# A minibinder against an isoleucine patch superfamily protein

A tyrosine on a helix near the target's C-terminus anchors this site, with leucines close by and acidic side chains along the same helix. The target is a Bacillota protein, or possibly one domain of it, from the carbonic anhydrase/acetyltransferase (isoleucine patch) superfamily. The binder is a helical protein of 67 residues. Every structure here, and every gain, loss or neutral effect, is a computational estimate rather than a measurement.

Target sequence: MNYKQAKIADSAKVAKETVLVGNITIGEESTVLFFTAMRCEGEESIVIGNQSNIQENCTIHVDEGNSVKIGDGVTVGHNSVIHGCQIGDNSMIGMGSVVMNGAKIGNHCLIGAGSLVTQNTVIPDRSLVMGSPARVKRTLTEDEIKYLEGSREEYVEVGKLLREDGIL

Starting binder sequence: MSLTQRAAKLMKENMSDEEIYQFFKKAYEGDTTRRGKAMLKVIELFKKDPSEDNLYFITTPYMMENS

A model of the two together, with the target as the first chain:
């Protein structure tokens, strides 16, 4: 096993205070903030798409048969655990959430802060989700969807500014 | 109970729905970005229907952005 396999796009901004181990791909204009750890072992992978942001102090880990795929424009809030799951485009994982093996979160979802998305849970696109264990509360409105898309833009800008200031 | 559910419950216990509305309106009223304009419309939905579910969406990004 080769633990130094991370493939990081040129425009991605990864804080020096992070630890990335194994088969990890990070797409264009994505940001990984301070003290986040990602560890990938075995035949699994961690793939993060474009314009996504992994905020401070997150843990991303795989399990046998459960790779991690984080789509485009995803926000993973501070202190979240992303474990062996899939997260669709433009979704926001509220800070302090845990997403467990085999969970599949659709596109344009909001996972409320401090939620536990249990193993193999399937969440449809455009869902408002929260709780421990997490439950779908309702479908997001058009304005809520627009908020998520706008938030993606703002976090790309934050990553750009942090690099310009020499922090990333 | 998730952090967002707890936050929303505490707000409802300590503030009227009008006070909650004014709090978030003030937080976003000067924000001219696409997300800020969208959030102002989300906050207007809360004014029309001040359910906890409509408050849940607002509190999660607010805490990540402003705490």

The tyrosine is target Y147, and the binder surrounds it with R35, A38 and M39 from helix 3 and F57, P61 and E65 from helix 4. Near the binder's N-terminus, L3 and T4 form backbone hydrogen bonds with target A113. Each mutant is made from, and compared with, the baseline, meaning the best design up to that point. Substitutions always refer to the binder.

## Helices 3 and 4 at the interface

M64L, in helix 4, leaves predicted binding essentially unchanged. Methionine lies against target G77, M92, G94 and M95, and leucine keeps all but G94. Binder T60 loses its hydrogen bond to the target A113 backbone, while S2, L3 and D53 gain contacts with target G114, M95 and K137, respectively. A similarly sized aliphatic side chain appears to suit this patch about equally well, and the baseline stays as it is.

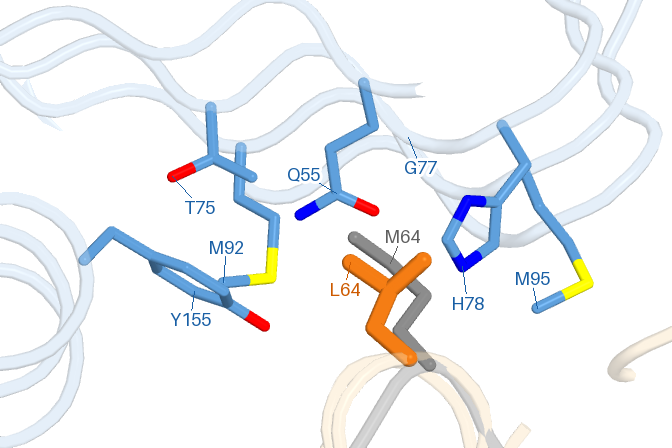
M64L near target G77, M92 and M95, with the old side chain in gray, the new one in orange and target residues in blue. These views use one predicted model apiece and draw its polar contacts as dashes; the text goes by what most predictions agree on, which may be fewer bonds.

F57L, also in helix 4, makes the binder far less likely to bind, by the model. The original phenylalanine sits in a largely nonpolar pocket formed by target L110, L140, E144, Y147 and L148. The mutant cannot be placed reliably, so its contacts are unknown. Leucine is hydrophobic too, which suggests that size and shape matter here.

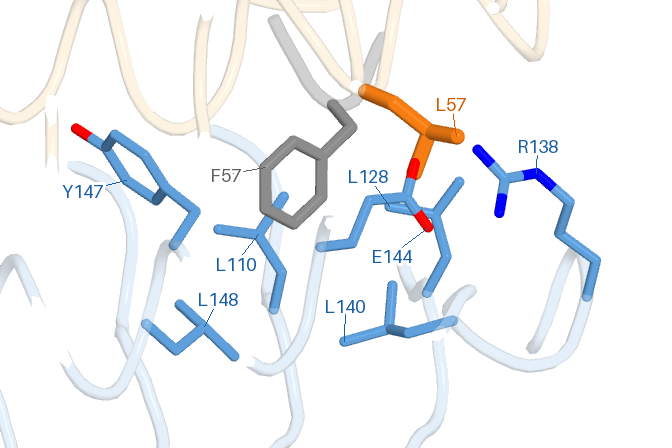
F57L overlaid on the baseline pose, among target L110, L140, Y147 and L148.

With V42R in helix 3, predicted affinity falls sharply. Valine rests against target D143 and E144, whose charges might seem to invite an arginine, yet the mutant yields no dependable binding pose. The long side chain may lack room where the compact one fits.

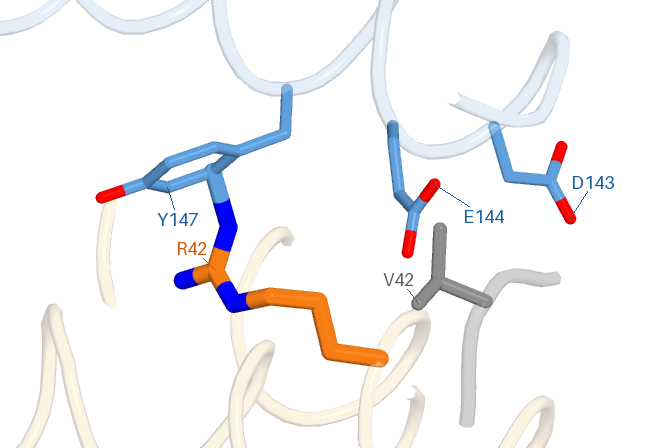
V42R beside target D143, E144 and Y147.

A38R, a turn earlier in the same helix, weakens the modelled interaction. Arginine keeps alanine's contacts with target K146 and Y147 and adds a salt bridge to D143, but it also brings positive charge close to K146. Elsewhere, binder T60 loses its hydrogen bond and M64 trades target M95 for Q55. The new ion pair may not repay the added bulk and nearby like charge.

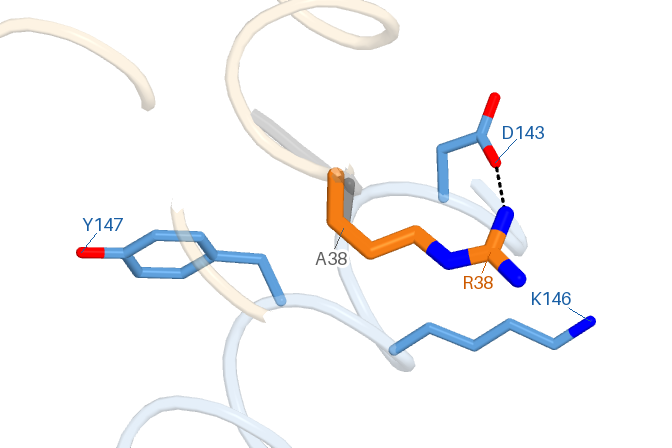
A38R with target D143, K146 and Y147.

## The pocket beside target Y147

F57Y is predicted to destabilize the complex severely. Tyrosine preserves the ring that meets target L110, L140 and L148, but no convincing bound arrangement emerges. Its added hydroxyl may crowd the pocket or be buried without a hydrogen-bonding partner.

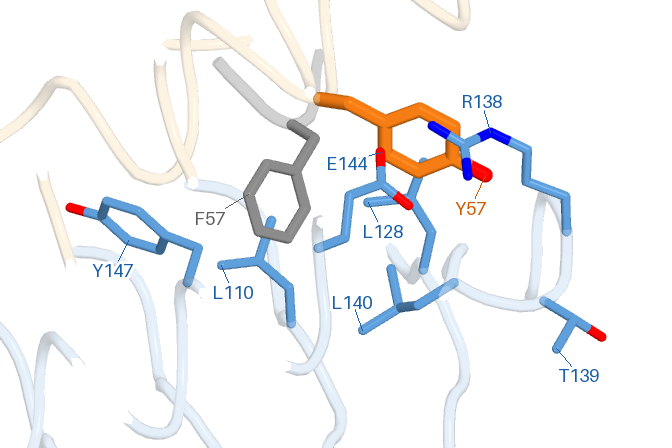
F57Y superimposed on the baseline pose, near target L110, L140, E144 and Y147.

For F57H, predicted binding is greatly reduced. The mutant's position on the target is uncertain, leaving no contacts to compare. Histidine's ring is smaller and more polar than phenylalanine's, and is probably a poor match for a leucine-lined pocket.

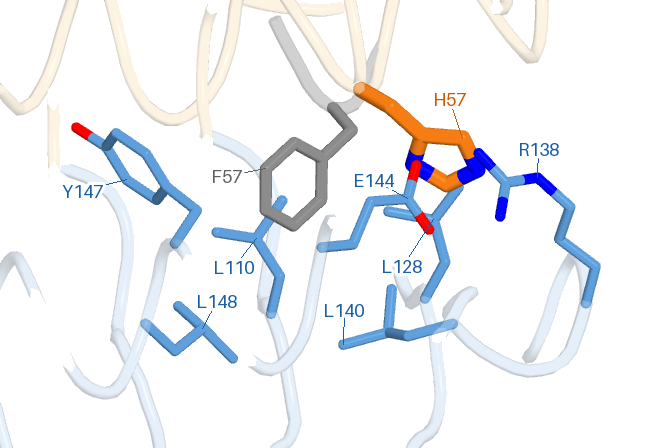
F57H placed on the baseline pose, with target L110, L140, Y147 and L148.

F57I lowers predicted affinity, though less drastically than the preceding substitutions at this position. Isoleucine still touches target L110 and E144 and picks up L128, but loses L140, Y147 and L148. It seems to fill only part of the space the ring occupies. The starting design remains the baseline.

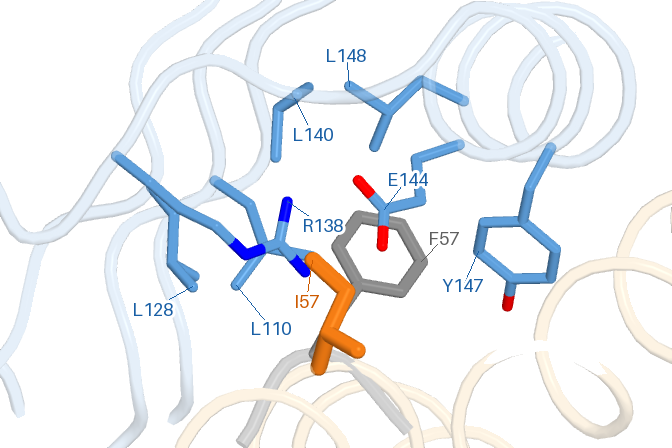
F57I among target L110, L128, L140, Y147 and L148.

## Helix 1 and the contact face

The L10A mutant, altered in helix 1, is more likely to bind, by the model. Neither leucine nor alanine makes a lasting contact with the target. Binder M64 shifts from target M95 to Q55, and T60 loses its hydrogen bond to A113. The same shifts accompany A38R, so they do not explain the gain, which may arise from packing within the binder. L10A is carried forward in the baseline.

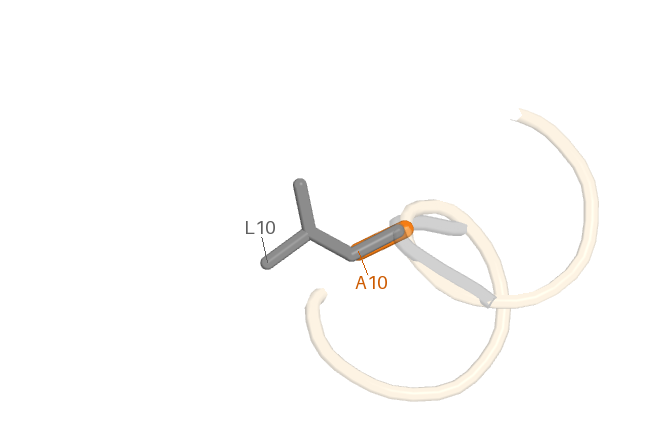
L10A, with no target residue close enough to be drawn.

Added to the L10A baseline, A38R reduces predicted binding. Arginine again pairs with target D143 while touching K146 and Y147, and binder R35 gains a hydrogen bond to target S151. No close like-charge contact with K146 appears this time, so repulsion cannot be the whole explanation. The position may simply suit a small side chain.

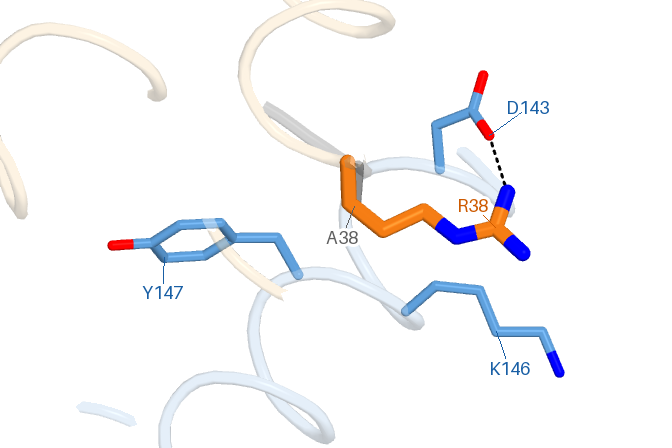
A38R in the L10A background, beside target D143, K146 and Y147.

When F57I is made on this baseline, the modelled interaction gets weaker. As before, isoleucine reaches target L110, L128 and E144 but gives up L140, Y147 and L148. The binder's N-terminus also slips: L3 loses its backbone hydrogen bond to target A113, and T4 its contact with G112. An incompletely filled pocket is again the likely cause.

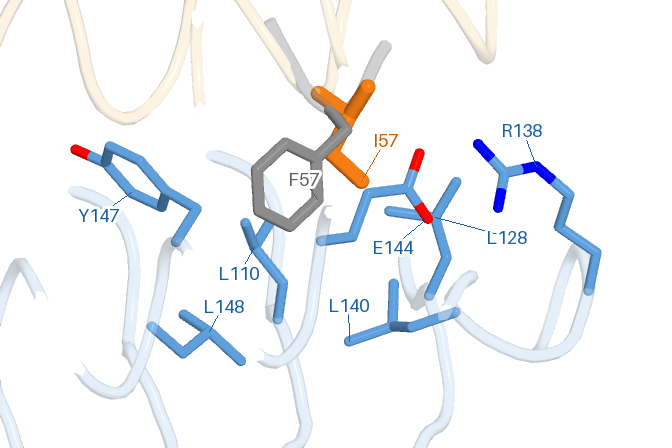
F57I in the L10A background, with target L110, L128, E144 and Y147.

## The C-terminal tail and helix 4

S67V, at the binder's C-terminus, is predicted to destabilize the complex. Serine only grazes target M95, and valine finds no consistent partner. Binder D53 loses its backbone hydrogen bond with target R138 and gains contact with K137, while M64 returns from Q55 to M95. The effect looks indirect, and the extra hydrophobic surface earns no packing of its own.

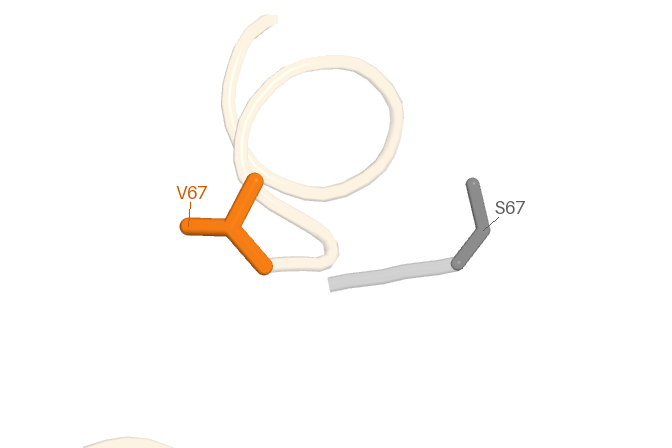
S67V with the previous binder overlaid on the new pose and no target residue near enough to show.

F57L on the L10A baseline causes a steep fall in predicted affinity. Phenylalanine's packing from target L110 across to Y147 gives way to an unresolved binding mode. Why leucine fares worse than its isomer isoleucine is unclear, but neither reproduces the broad, flat ring.

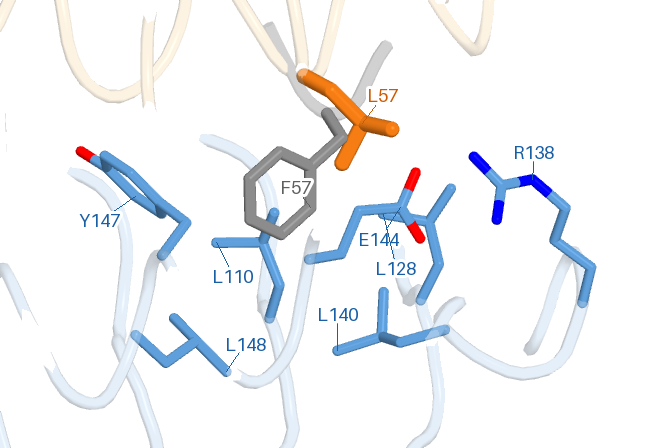
F57L in the L10A background, among target L110, L140, Y147 and L148.

With F57Y in the same background, the modelled interaction becomes much weaker. The mutant again has no trustworthy placement. The repeated result supports the inference that the pocket around target L140 and L148 has little tolerance for a hydroxyl on the ring.

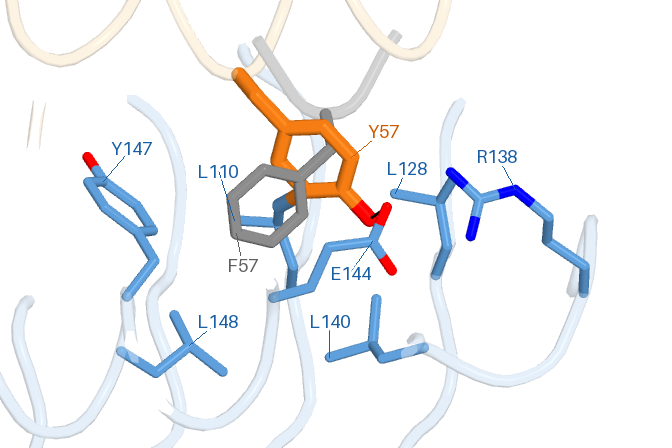
F57Y in the L10A background, near target L140, E144, Y147 and L148.

F57H combined with L10A is much less likely to bind than the baseline, by the model. No well-defined complex replaces the phenylalanine contacts. Aromatic character alone appears insufficient, perhaps because histidine's nitrogens must shed water to sit among the target's leucines.

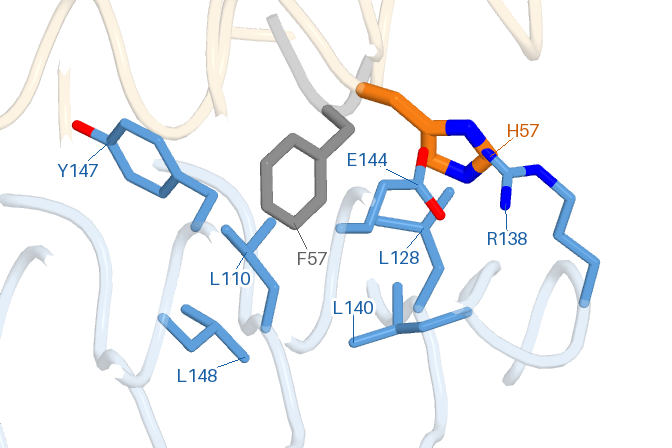
F57H overlaid on the L10A baseline pose, with target L110, L140, Y147 and L148.

F57R strongly reduces predicted binding. Arginine could in principle pair with target E144, but the prediction does not settle on a pose. Placing a charge against target L110, L140 and L148 would be costly, and target R138 is also nearby.

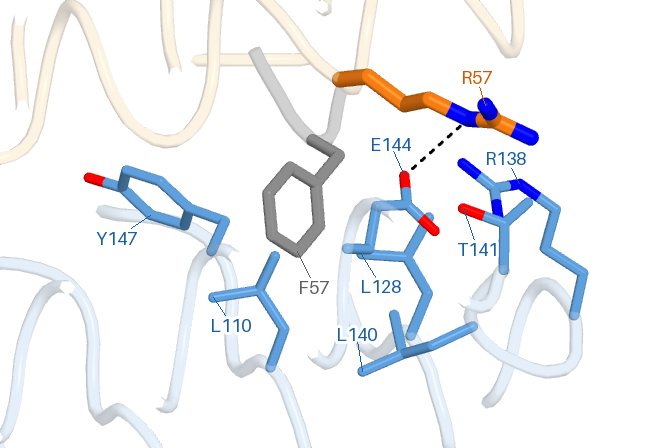
F57R near target L110, R138, L140 and E144.

M64F is predicted to destabilize the complex by a wide margin. In this baseline, methionine touches target Q55, G77 and M92 and forms a backbone hydrogen bond with H78; with phenylalanine, the binder's placement becomes unreliable. Since leucine is tolerated in the starting design, the likely problem is the bulk and rigidity of the ring.

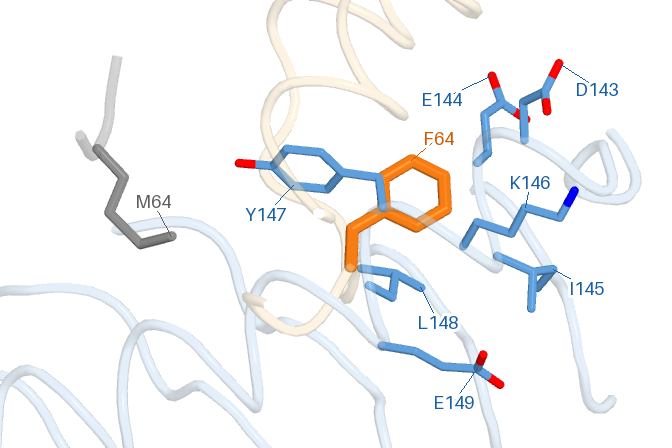
M64F superimposed on the baseline pose, with target residues D143 to E149 drawn.

With T59V in helix 4, predicted affinity rises. Neither residue contacts the target consistently, but binder D53 gains a salt bridge to target R138, and R35 a hydrogen bond to S151. Valine replaces threonine's hydroxyl with a methyl at nearly the same size, which may improve the binder's internal packing and so position its contact residues better. The baseline now carries L10A/T59V.

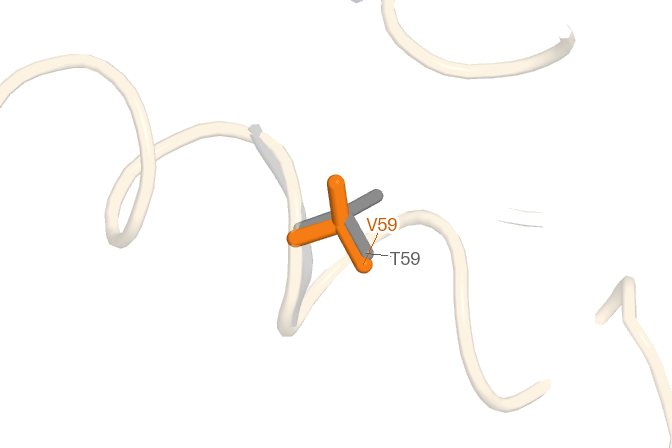
T59V, which has no target residue close enough to be drawn.

## Contacts along the target helix

R35E, in helix 3, weakens the modelled interaction. Glutamate retains arginine's packing against target Y147, G150, S151 and E154, and its hydrogen bond to S151 now goes to the backbone. However, it puts a negative charge next to E154, and binder D53 loses its salt bridge to target R138. With local packing preserved, the charge reversal is a plausible cause.

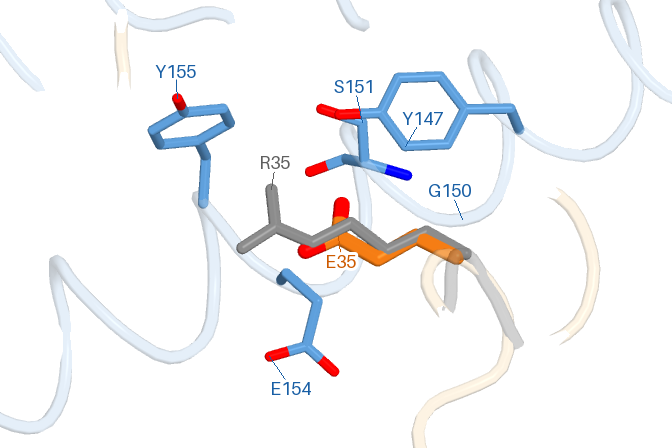
R35E beside target Y147, G150, S151 and E154.

For F57K, predicted affinity falls a long way, and the L10A/T59V baseline is kept. The model finds no credible docked position for this mutant. Lysine's slender chain and charged tip probably cannot stand in for a ring packed against target L110, L140, Y147 and L148.

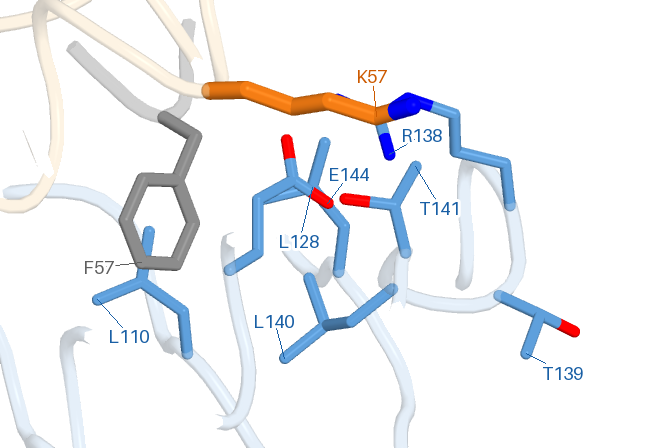
F57K laid over the baseline pose, near target L110, R138, L140 and E144.

## What the target wants from a binder

The best design overall is L10A/T59V. Its predicted binding is greatly improved over the start, and its interface is modelled with confidence.

Final binder sequence: MSLTQRAAKAMKENMSDEEIYQFFKKAYEGDTTRRGKAMLKVIELFKKDPSEDNLYFIVTPYMMENS

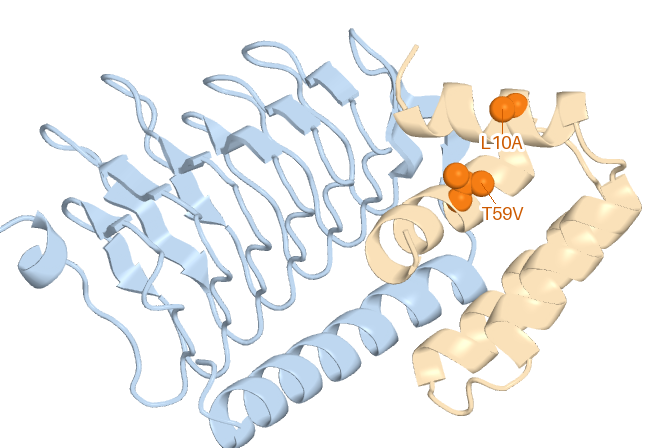
The final complex, with the target in pale blue, the binder in pale orange and the side chains that differ from the start as orange spheres.

The predictions favor phenylalanine at binder position 57, filling the pocket of target L110, L140, E144, Y147 and L148. Isoleucine is a poorer fit, and leucine, tyrosine, histidine, arginine and lysine are all strongly disfavored. Position 64, near target G77 and M92, suits methionine or, in the starting design, leucine, but not phenylalanine.

Along the target helix, the predictions favor arginine over glutamate at binder position 35, near target E154, and the compact A38 and V42. Arginine at either of those two positions is best avoided despite the neighboring acids, and serine is preferred to valine at the C-terminus.

The final model also holds backbone hydrogen bonds from binder L3 and T4 to target A113, a hydrogen bond from E65 to Y147, and salt bridges from R34 to E153 and D53 to R138, although no mutant tests these binder positions directly. Both predicted gains come from residues that make no lasting target contact. The predictions therefore favor preserving the contact side chains and tuning the scaffold behind them, with alanine at position 10 and valine at position 59.